# Replacements in a minibinder against an actinomycete histidine phosphatase

The starting design is a helical minibinder of 73 residues, modelled against a histidine phosphatase family protein from Actinomycetota.

Target sequence: MGQTIHFVRHGEVYNPEKILYGLQPGWRLSDRGLEMAHAVAEWSKTLNLGAIHSSPLQRAQETSVPIIANHDLKLTTDSNLIEARNIFEGKKFELGSGVLRHPKSWRYLWNPWRPSWGEPYSELINRMLKGLFAARDAASGKDAICVSHQLPIWILRSAIEGRRLLHDPRKRECSLASVTSFELNTDGMISSVSYSEPAKHLLQK

Starting binder sequence: QYEEELHEEFKERAKELDTPEALFALLKEMYGDPSIFFELVSAFLVLLEEKPDMTPAEYAEEIVDFAEELLQQ

Here is the predicted structure of the unmutated complex.
């Protein structure tokens, strides 16, 4: 009934040397990552899709390919969906003067009203919302898929659900090739979030 | 290129440290590339809040676990 915008985390990247690749170009999906992309594509067959958008990074683009094949749609590349490194480039990340020298005061670093630590997350939320609404509009009342990355997807969900933005990365509910779905109300605003794992059988420990 | 060697060096050097401030400085020195730095700092600060009595070496073990989980960005 309502419109849903589905955010897909890209599939597994081929990385046998365990390099922290960030925004580096040229990082393709592994064979398992391609299987994950096909699992998402199979899951997507039940959707009435009007738009498929993707981060410009190769791993997201490659995850999108099997999905496109099932829906007779053209892929739109949206830089708003890219990995989080962009929001931190050129930013200085300094802890407050004297805070680390006084360990009992470290609890004040987590004050969500201190803009020095919240600003990168708000920039990420803003661009992910732009990506969400662009896909909403492009889909013309149908559902949409946005292929993106773990941190951007998790931070957007956290903001919508009122979660603390500073978090333990190991506790993110956003596995490889998972789907975080934002349901929209009749006013076009986000009303609920759900989570599914079409590629759960392909996840490693 | 050899991220595993980076992680092992970080853990070994952390054993010589006495304070979380020293560990933060080491983290910034060795993992200062903005591709993962903010996430590792965030994880470290969460650990300091939740488990304030760990040693720098113990924090370093947890931080490396975070870094390894971030390989699929």
């Amino acid at each position: 009934m309502g419109q849903t915008i589905h955010f897909v985390r890209h599939g597994e990247v081929y990385n046998p040397e365990k390099i922290l690749y960030g925004l580096q170009p040229g990082w393709r999906l592994s064979d398992r990552g391609l299987e994950m992309a096909h699992a998402v594509a199979e899951w997507s067959k039940t959707l009435n899709l009007g738009a498929i958008h993707s981060s410009p990074l190769q791993r997201a683009q490659e995850t999108s390919v099997p999905i496109i094949a099932n829906h007779d749609l053209k892929l739109t590349t949206d830089s708003n969906l890219i990995e989080a490194r962009n929001i931190f480039e050129g930013k200085k990340f300094e802890l407050g003067s004297g805070v680390l020298r006084h360990p009992k005061s470290w609890r004040y670093l987590w004050n969500p009203w201190r803009p020095s630590w919240g600003e990168p997350y708000s920039e990420l939320i803003n661009r992910m919302l732009k990506g969400l609404f662009a896909a909403r509009d492009a889909a013309s009342g149908k559902d949409a898929i946005c292929v993106s990355h773990q941190l951007p997807i998790w931070i957007l969900r956290s903001a919508i659900e009122g979660r603390r933005l500073l978090h333990d990365p190991r506790k993110r509910e956003c596995s490889l090739a998972s789907v975080t779905s934002f349901e929209l109300n009749t006013d076009g605003m986000i009303s609920s979030v759900s989570y599914s794992e079409p590629a759960k059988h392909l996840l490693q420990k | 290129q050899y991220e595993e060697e980076l992680h092992e060096e970080f853990k070994e050097r952390a054993k010589e440290l006495d304070t979380p401030e020293a560990l933060f400085a080491l983290l910034k020195e060795m993992y200062g590339d903005p591709s993962i730095f903010f996430e590792l700092v965030s994880a470290f600060l969460v650990l300091l809040e939740e488990k304030p009595d760990m040693t720098p070496a113990e924090y370093a073990e947890e931080i490396v676990d975070f870094a390894e989980e971030l390989l699929q960005q």

The binder's third helix runs through the middle of the interface. Its Phe38, Val41 and Leu45 meet an aromatic surface around target Trp117, while its Glu39 and Glu49 pair with target Arg172 and Arg164. The fourth helix covers target Pro169 and Arg170. The tail, ending in Gln72 and Gln73, hydrogen-bonds through its backbone into a pocket lined by target Arg9, His10, Tyr21, Arg59 and His149.

Every structure here is a prediction, and every outcome is inferred from those structures without measurement. Each variant is built on and compared with the template, meaning the best design so far.

## p.Val41Ala, p.Leu45Gly and p.Glu62Gly

With p.Val41Ala, p.Leu45Gly and p.Glu62Gly, predicted binding is greatly reduced, and the start remains the template. Binder Val41 and Leu45 originally rest against target Trp117, and Glu62 pairs with target Arg170; the variant cannot be placed reliably at all. Lost hydrophobic surface, lost charge and helix-loosening glycines may all contribute.

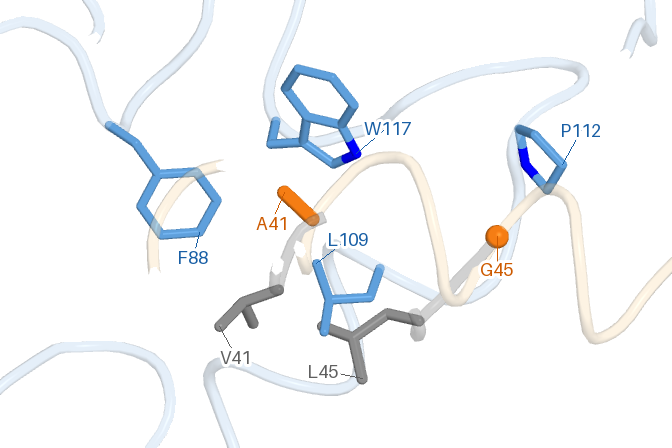
Replacements p.Leu45Gly and p.Val41Ala near target Leu109 and Trp117, with the old binder laid onto the new pose, old side chains gray, new ones orange and target residues blue. Each close-up shows one of several predicted models, with close polar atoms joined by dashes; a bond that most other predictions lack is treated as absent in the text.

## p.Pro34Asn and p.Phe66Met

The modelled interface improves with p.Pro34Asn and p.Phe66Met, and both enter the template. Binder Pro34 only grazes target Arg85 and Phe88, whereas Asn34 lies against target Leu20. On the fourth helix, flexible Met66 keeps the phenylalanine's contacts with target Pro169 and Arg170 and adds Asp168. Binder Asp65 also gains a salt bridge to that arginine. Either replacement could be responsible.

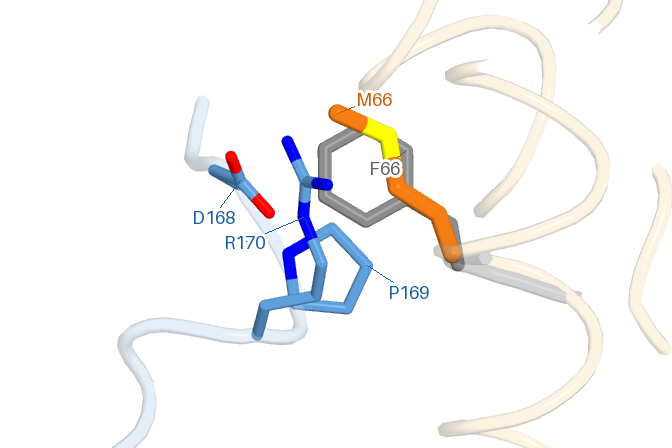
Replacement p.Phe66Met beside target Asp168, Pro169 and Arg170.

## p.Phe24Ser, p.Leu48Trp and p.Glu69Trp

The variant carrying p.Phe24Ser, p.Leu48Trp and p.Glu69Trp comes out behind in the prediction and is dropped. On the second helix, Phe24 nestles against target Phe93 and Leu95, a hydrophobic patch that small, polar serine hardly reaches. Binder Trp48 keeps the leucine's contact with target Trp106, and Trp69 extends from target Arg170 to Gln150 and Pro169, apparently without compensating.

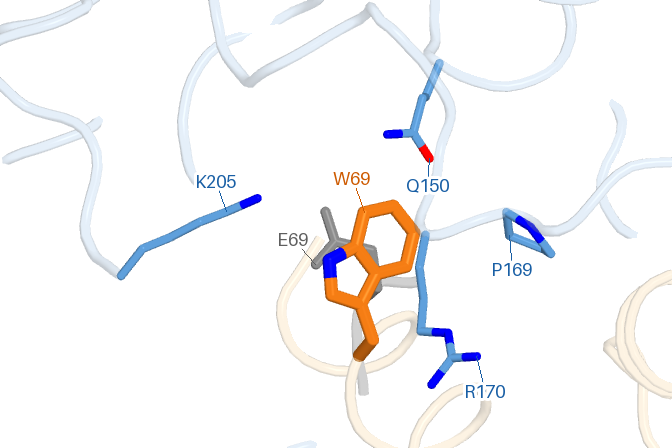
Replacement p.Glu69Trp with target Gln150, Pro169 and Arg170.

## p.Glu3Thr, p.Gln72Asp and p.Gln73Ser

Predicted binding is essentially unchanged by p.Glu3Thr, p.Gln72Asp and p.Gln73Ser, so the template stands. Binder Thr3 gains hydrogen bonds to the target backbone at Lys18 and Leu20. In the tail, Asp72 loses packing against target Glu12 and Val13, and Ser73 loses a bond to target Gly22, but the tail's backbone bonds persist. Gains and losses may cancel.

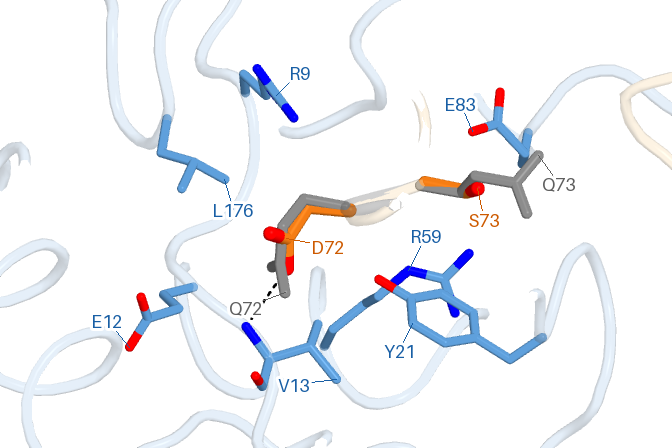
Replacements p.Gln73Ser and p.Gln72Asp among target Arg9, Val13, Tyr21 and Arg59.

## p.Leu48Ile, p.Gln72Tyr and p.Gln73Asn

Combining p.Leu48Ile, p.Gln72Tyr and p.Gln73Asn makes the modelled interaction weaker, and none is kept. Binder Ile48 still meets target Trp106, which points suspicion at the tail. There Tyr72 gives up the glutamine's contacts with target Glu12, Val13 and Leu176, while Asn73 loses bonds to target His149 and Gly22. An aromatic ring may fit poorly at position 72.

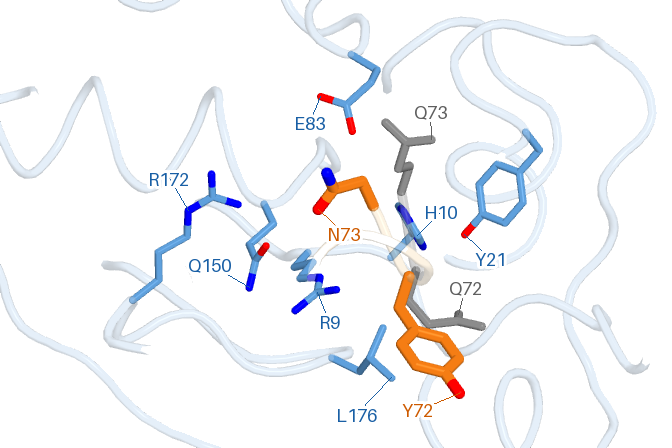
Replacements p.Gln73Asn and p.Gln72Tyr near target Arg9, His10, Tyr21 and Leu176.

## p.Leu45Phe, p.Glu49Asp and p.Met66Leu

After p.Leu45Phe, p.Glu49Asp and p.Met66Leu, the modelled interface deteriorates sharply, and the template is retained. In the template, Leu45 touches target Trp110 and Trp117, Glu49 pairs with target Arg164, and Met66 covers target Pro169. The variant has no dependable placement, so its contacts cannot identify the cause. A bulkier ring or a shorter acid might disturb the third helix's fit.

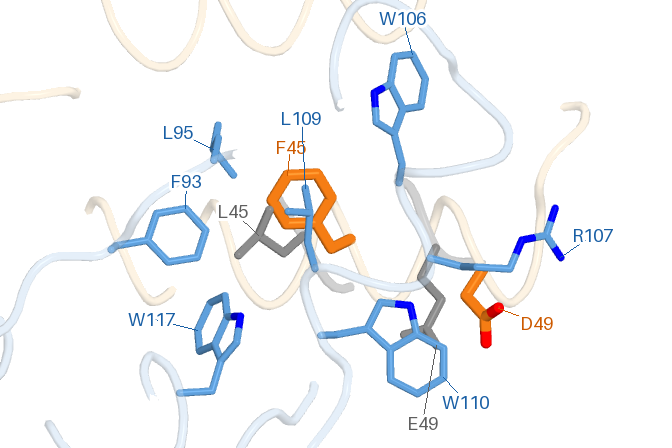
Replacements p.Leu45Phe and p.Glu49Asp with target Trp106, Arg107, Trp110 and Trp117.

## p.Gly32Asp, p.Met66Asp and p.Gln73Ser

The set p.Gly32Asp, p.Met66Asp and p.Gln73Ser is predicted to be damaging and goes no further. Binder loop position 32 loses its backbone bond to target Asn86. Where Met66 spans target Asp168 to Arg170, Asp66 merely brushes the arginine, suggesting that this site prefers a nonpolar side chain. Binder Ser73 keeps its backbone bonds but loses the bond to target Gly22.

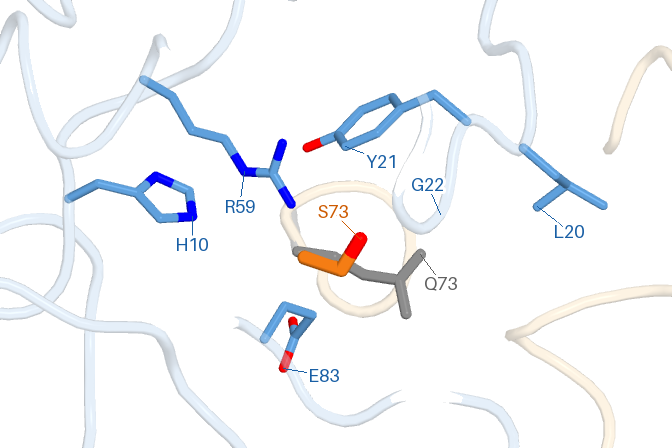
Replacement p.Gln73Ser amid target His10, Tyr21, Gly22 and Arg59.

## p.Leu27Met, p.Phe38Pro and p.Val46Thr

Together, p.Leu27Met, p.Phe38Pro and p.Val46Thr reduce predicted binding and are discarded. Binder position 27 has no lasting target contact in either form. Pro38 retains target Phe88 and adds Asn86 but loses Ile87, Trp117 and Tyr121, and the more polar Thr46 loses target Leu166. Proline, which lacks a backbone amide hydrogen, may also distort the third helix.

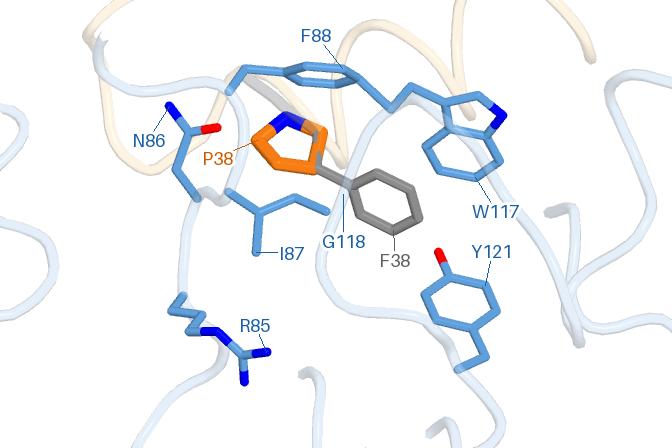
Replacement p.Phe38Pro beside target Asn86, Phe88, Trp117 and Tyr121.

## p.Pro20Phe

On its own, p.Pro20Phe is predicted to be tolerated, with no gain to carry forward. Binder Pro20, on the second helix, makes no consistent contact, while phenylalanine reaches target Pro103. Binder Phe44 and Leu48 gain contacts too, but Phe38 loses target Trp117. Extra hydrophobic contact here seems to bring little net benefit.

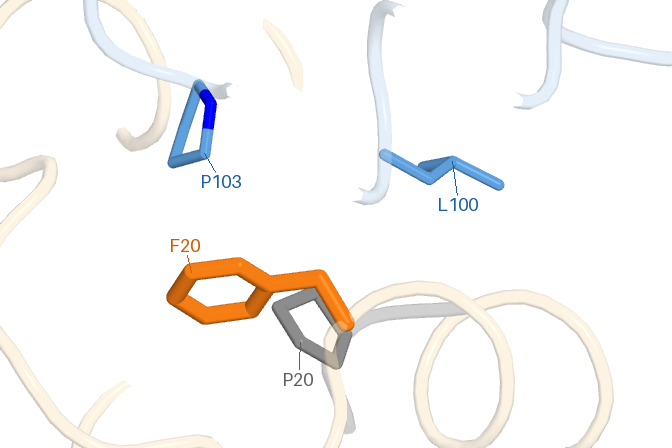
Replacement p.Pro20Phe with target Leu100 and Pro103.

## p.Glu3Thr

On its own, p.Glu3Thr is predicted to be advantageous, and it joins the template. On the first helix, Glu3 leans on target Ile19 and Leu20. Threonine keeps the Leu20 contact and hydrogen-bonds to the backbone of target Lys18 through both its hydroxyl and its own backbone. The shorter side chain probably permits a closer approach. In hindsight, the tail replacements that accompany Thr3 earlier probably carry a cost.

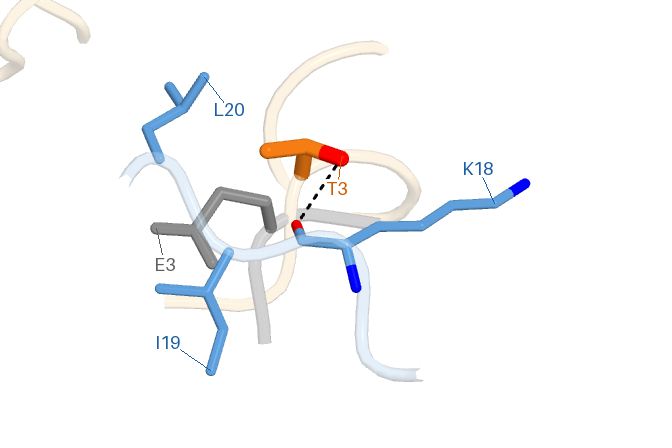
Replacement p.Glu3Thr alongside target Lys18, Ile19 and Leu20.

## p.Gln72Phe and p.Gln73Ser

With p.Gln72Phe and p.Gln73Ser, the modelled interaction gets weaker, so both glutamines stay. Binder Phe72 keeps only the backbone bond to target Arg9, as tyrosine does. Ser73 now loses the backbone bonds to target His10, Tyr21, Arg59 and His149. Since serine preserves those bonds in other variants, the neighbouring ring probably displaces the tail.

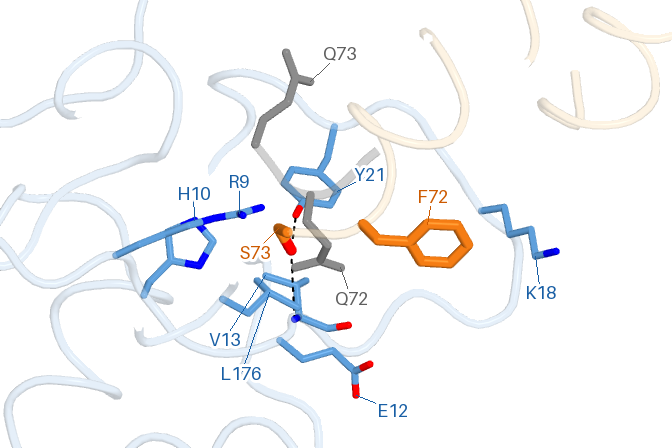
Replacements p.Gln73Ser and p.Gln72Phe near target Arg9, His10 and Tyr21, with the old binder laid onto the new pose.

## p.Glu62Leu and p.Asp65Gly

The pair p.Glu62Leu and p.Asp65Gly comes out far behind in the prediction and is set aside. Both template acids form salt bridges from the fourth helix to target Arg170, and neither new residue holds any target contact. Binder Met66 also loses target Asp168 and Pro169. The charges probably anchor this helix, although glycine may destabilize it as well.

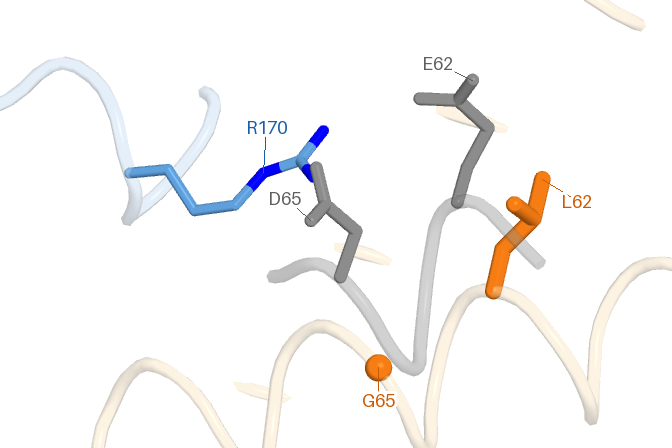
Replacements p.Asp65Gly and p.Glu62Leu with target Arg170.

## p.Leu45Met, p.Met66Val and p.Gln73Ser

With p.Leu45Met, p.Met66Val and p.Gln73Ser, predicted binding is improved, giving a new template. Binder Leu45 has no persistent contact in the preceding template's model, whereas Met45 settles among target Leu95, Trp106, Trp117 and Leu166. Val66 still covers target Pro169 and Arg170, Ser73 keeps its backbone bonds, and binder Ser42 gains a bond to the backbone of target His167. The third helix may sit better, but no replacement can be credited alone.

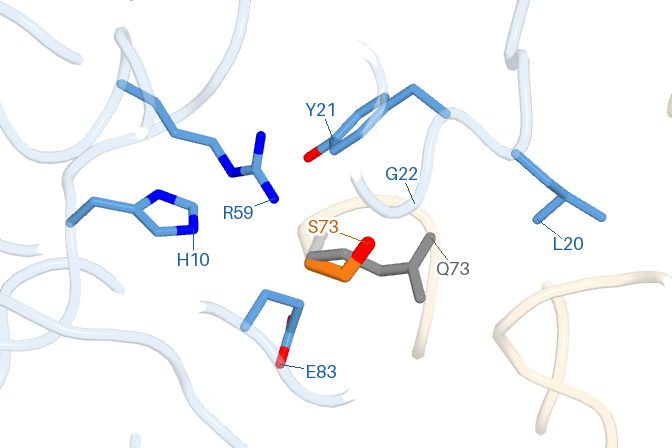
Replacement p.Gln73Ser with target His10, Tyr21, Arg59 and Glu83.

## p.Ala43Gly, p.Met45Leu and p.Ser73Gln

Introducing p.Ala43Gly, p.Met45Leu and p.Ser73Gln makes the modelled interaction stronger, and all are carried forward. Restored Gln73 is long enough to hydrogen-bond to the target backbone at Tyr21 and Gly22. Restored Leu45 now contacts target Leu95, Trp117 and Leu166, so reaching that patch does not require methionine. Binder Gly43, like alanine, only skims target His167 to Pro169, and its contacts leave its contribution unexplained.

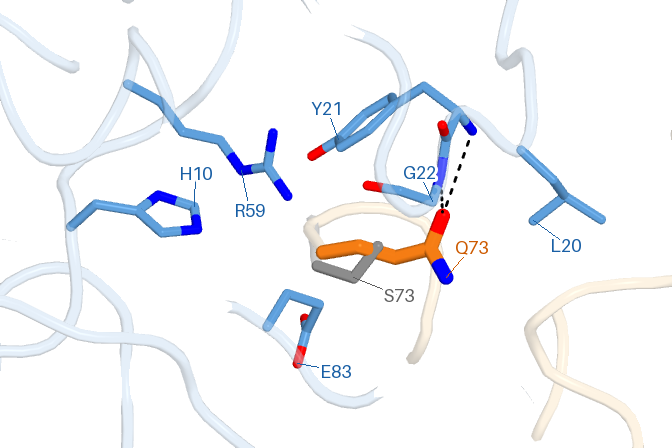
Replacement p.Ser73Gln beside target His10, Tyr21, Gly22 and Arg59.

## p.Phe38Ser and p.Val66Ile

The variant with p.Phe38Ser and p.Val66Ile comes out about level in the prediction, leaving the template in place. Binder Ile66 matches valine's contacts with target Pro169 and Arg170. Ser38 keeps target Phe88 but loses Ile87, Trp117 and Tyr121. The contacts do not explain why this loss is tolerated, and the result cautions against blaming the earlier proline outcome on the missing ring alone.

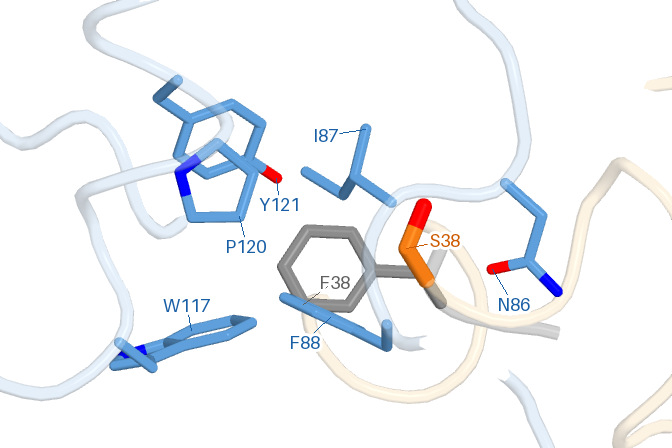
Replacement p.Phe38Ser among target Ile87, Phe88, Trp117 and Tyr121.

## p.Leu45Tyr, p.Gln72Arg and p.Gln73Glu

Under p.Leu45Tyr, p.Gln72Arg and p.Gln73Glu, the modelled interface deteriorates, and none is adopted. Binder Tyr45 trades target Trp117 and Leu166 for Trp110 and Trp113, while Arg72 retains only its backbone bond to target Arg9. Glu73 loses most of the pocket's hydrogen bonds and puts a negative charge near target Glu83, which probably repels it.

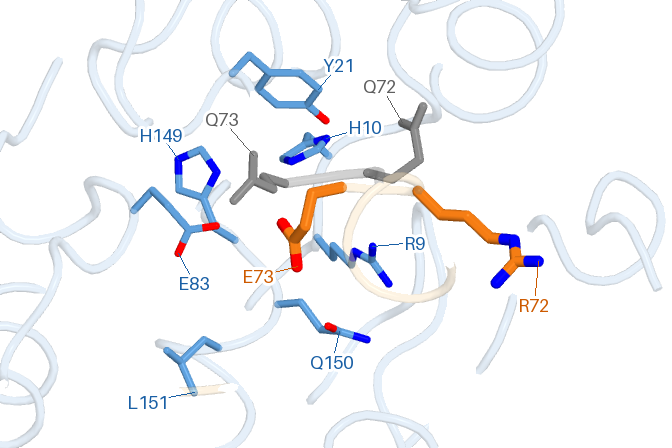
Replacements p.Gln73Glu and p.Gln72Arg near target Arg9, Tyr21, Glu83 and His149.

## p.Asn34Glu

The single replacement p.Asn34Glu leaves predicted binding about the same, and asparagine stays. Binder Asn34 now sits at the edge of contact with target Leu20 and Asn86. Glutamate rests against that leucine, but forms no salt bridge, and binder Val41 loses target Trp117. This loop position appears permissive.

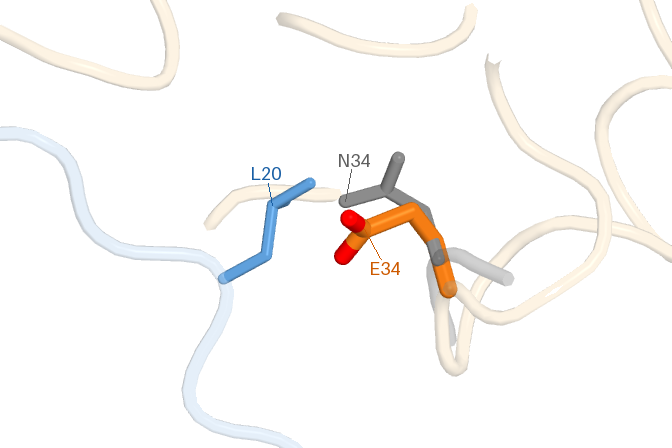
Replacement p.Asn34Glu next to target Leu20.

## p.Val41Phe and p.Glu49Leu

The combination of p.Val41Phe and p.Glu49Leu is predicted to be damaging and is not kept. Binder Phe41 adds target Leu95 to valine's contacts with Phe93 and Trp117. Leu49 finds target Pro103 and Trp106 but forfeits the salt bridge to Arg164. The lost charge pair may outweigh the added hydrophobic contact, or the ring may crowd its site.

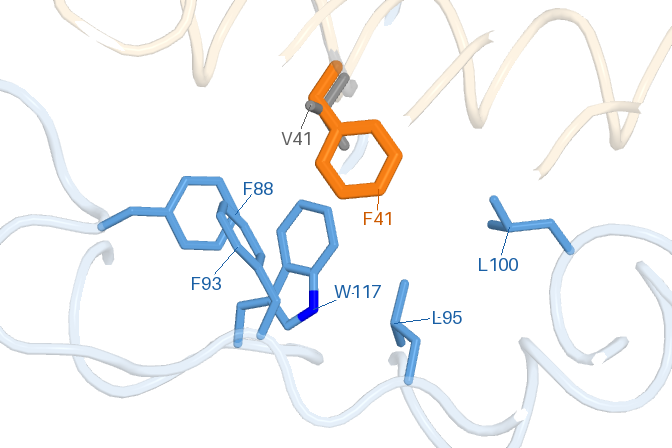
Replacement p.Val41Phe among target Phe93, Leu95 and Trp117.

## The design with p.Glu3Thr, p.Pro34Asn, p.Ala43Gly and p.Phe66Val

The best design overall is the last template, which differs from the start by p.Glu3Thr, p.Pro34Asn, p.Ala43Gly and p.Phe66Val. It comes out far ahead of the start in the prediction, with a confidently modelled interface.

Final binder sequence: QYTEELHEEFKERAKELDTPEALFALLKEMYGDNSIFFELVSGFLVLLEEKPDMTPAEYAEEIVDVAEELLQQ

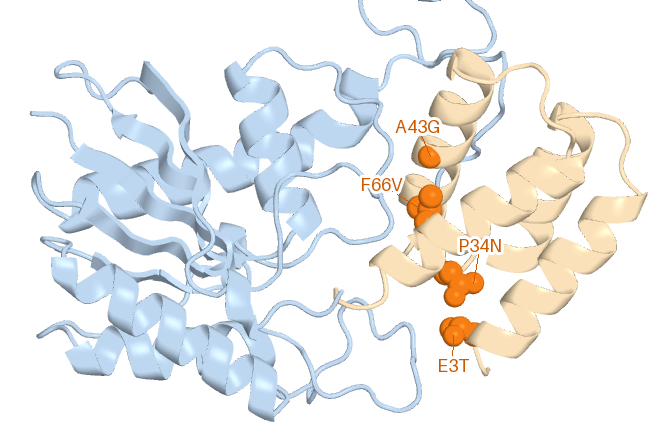
The whole final complex, with the target pale blue, the binder pale orange and side chains that differ from the start as orange spheres.

## What this target wants from a binder

The predictions favor a tail whose backbone bonds into the pocket around target His10 and Arg59, with glutamine at binder positions 72 and 73. Serine can serve at 73, but variants with an aromatic residue or arginine at 72, or asparagine or glutamate at 73, fall behind. Threonine at position 3, bonding to the backbone of target Lys18, is the only replacement predicted to help in isolation.

Along the helices, the models favor acids at binder positions 62 and 65 facing target Arg170, and glutamate at 49 facing target Arg164. They also favor keeping Phe24 and Val41 against target Phe93, with leucine or methionine at 45 against target Trp117. Methionine, valine or isoleucine suits position 66 over target Pro169, while positions 20 and 34 allow some freedom.

The replacements to avoid, judged from combinations, are those that remove the salt bridges, put glycine or an aromatic ring at 45, place proline at 38, or bring aspartate to 66.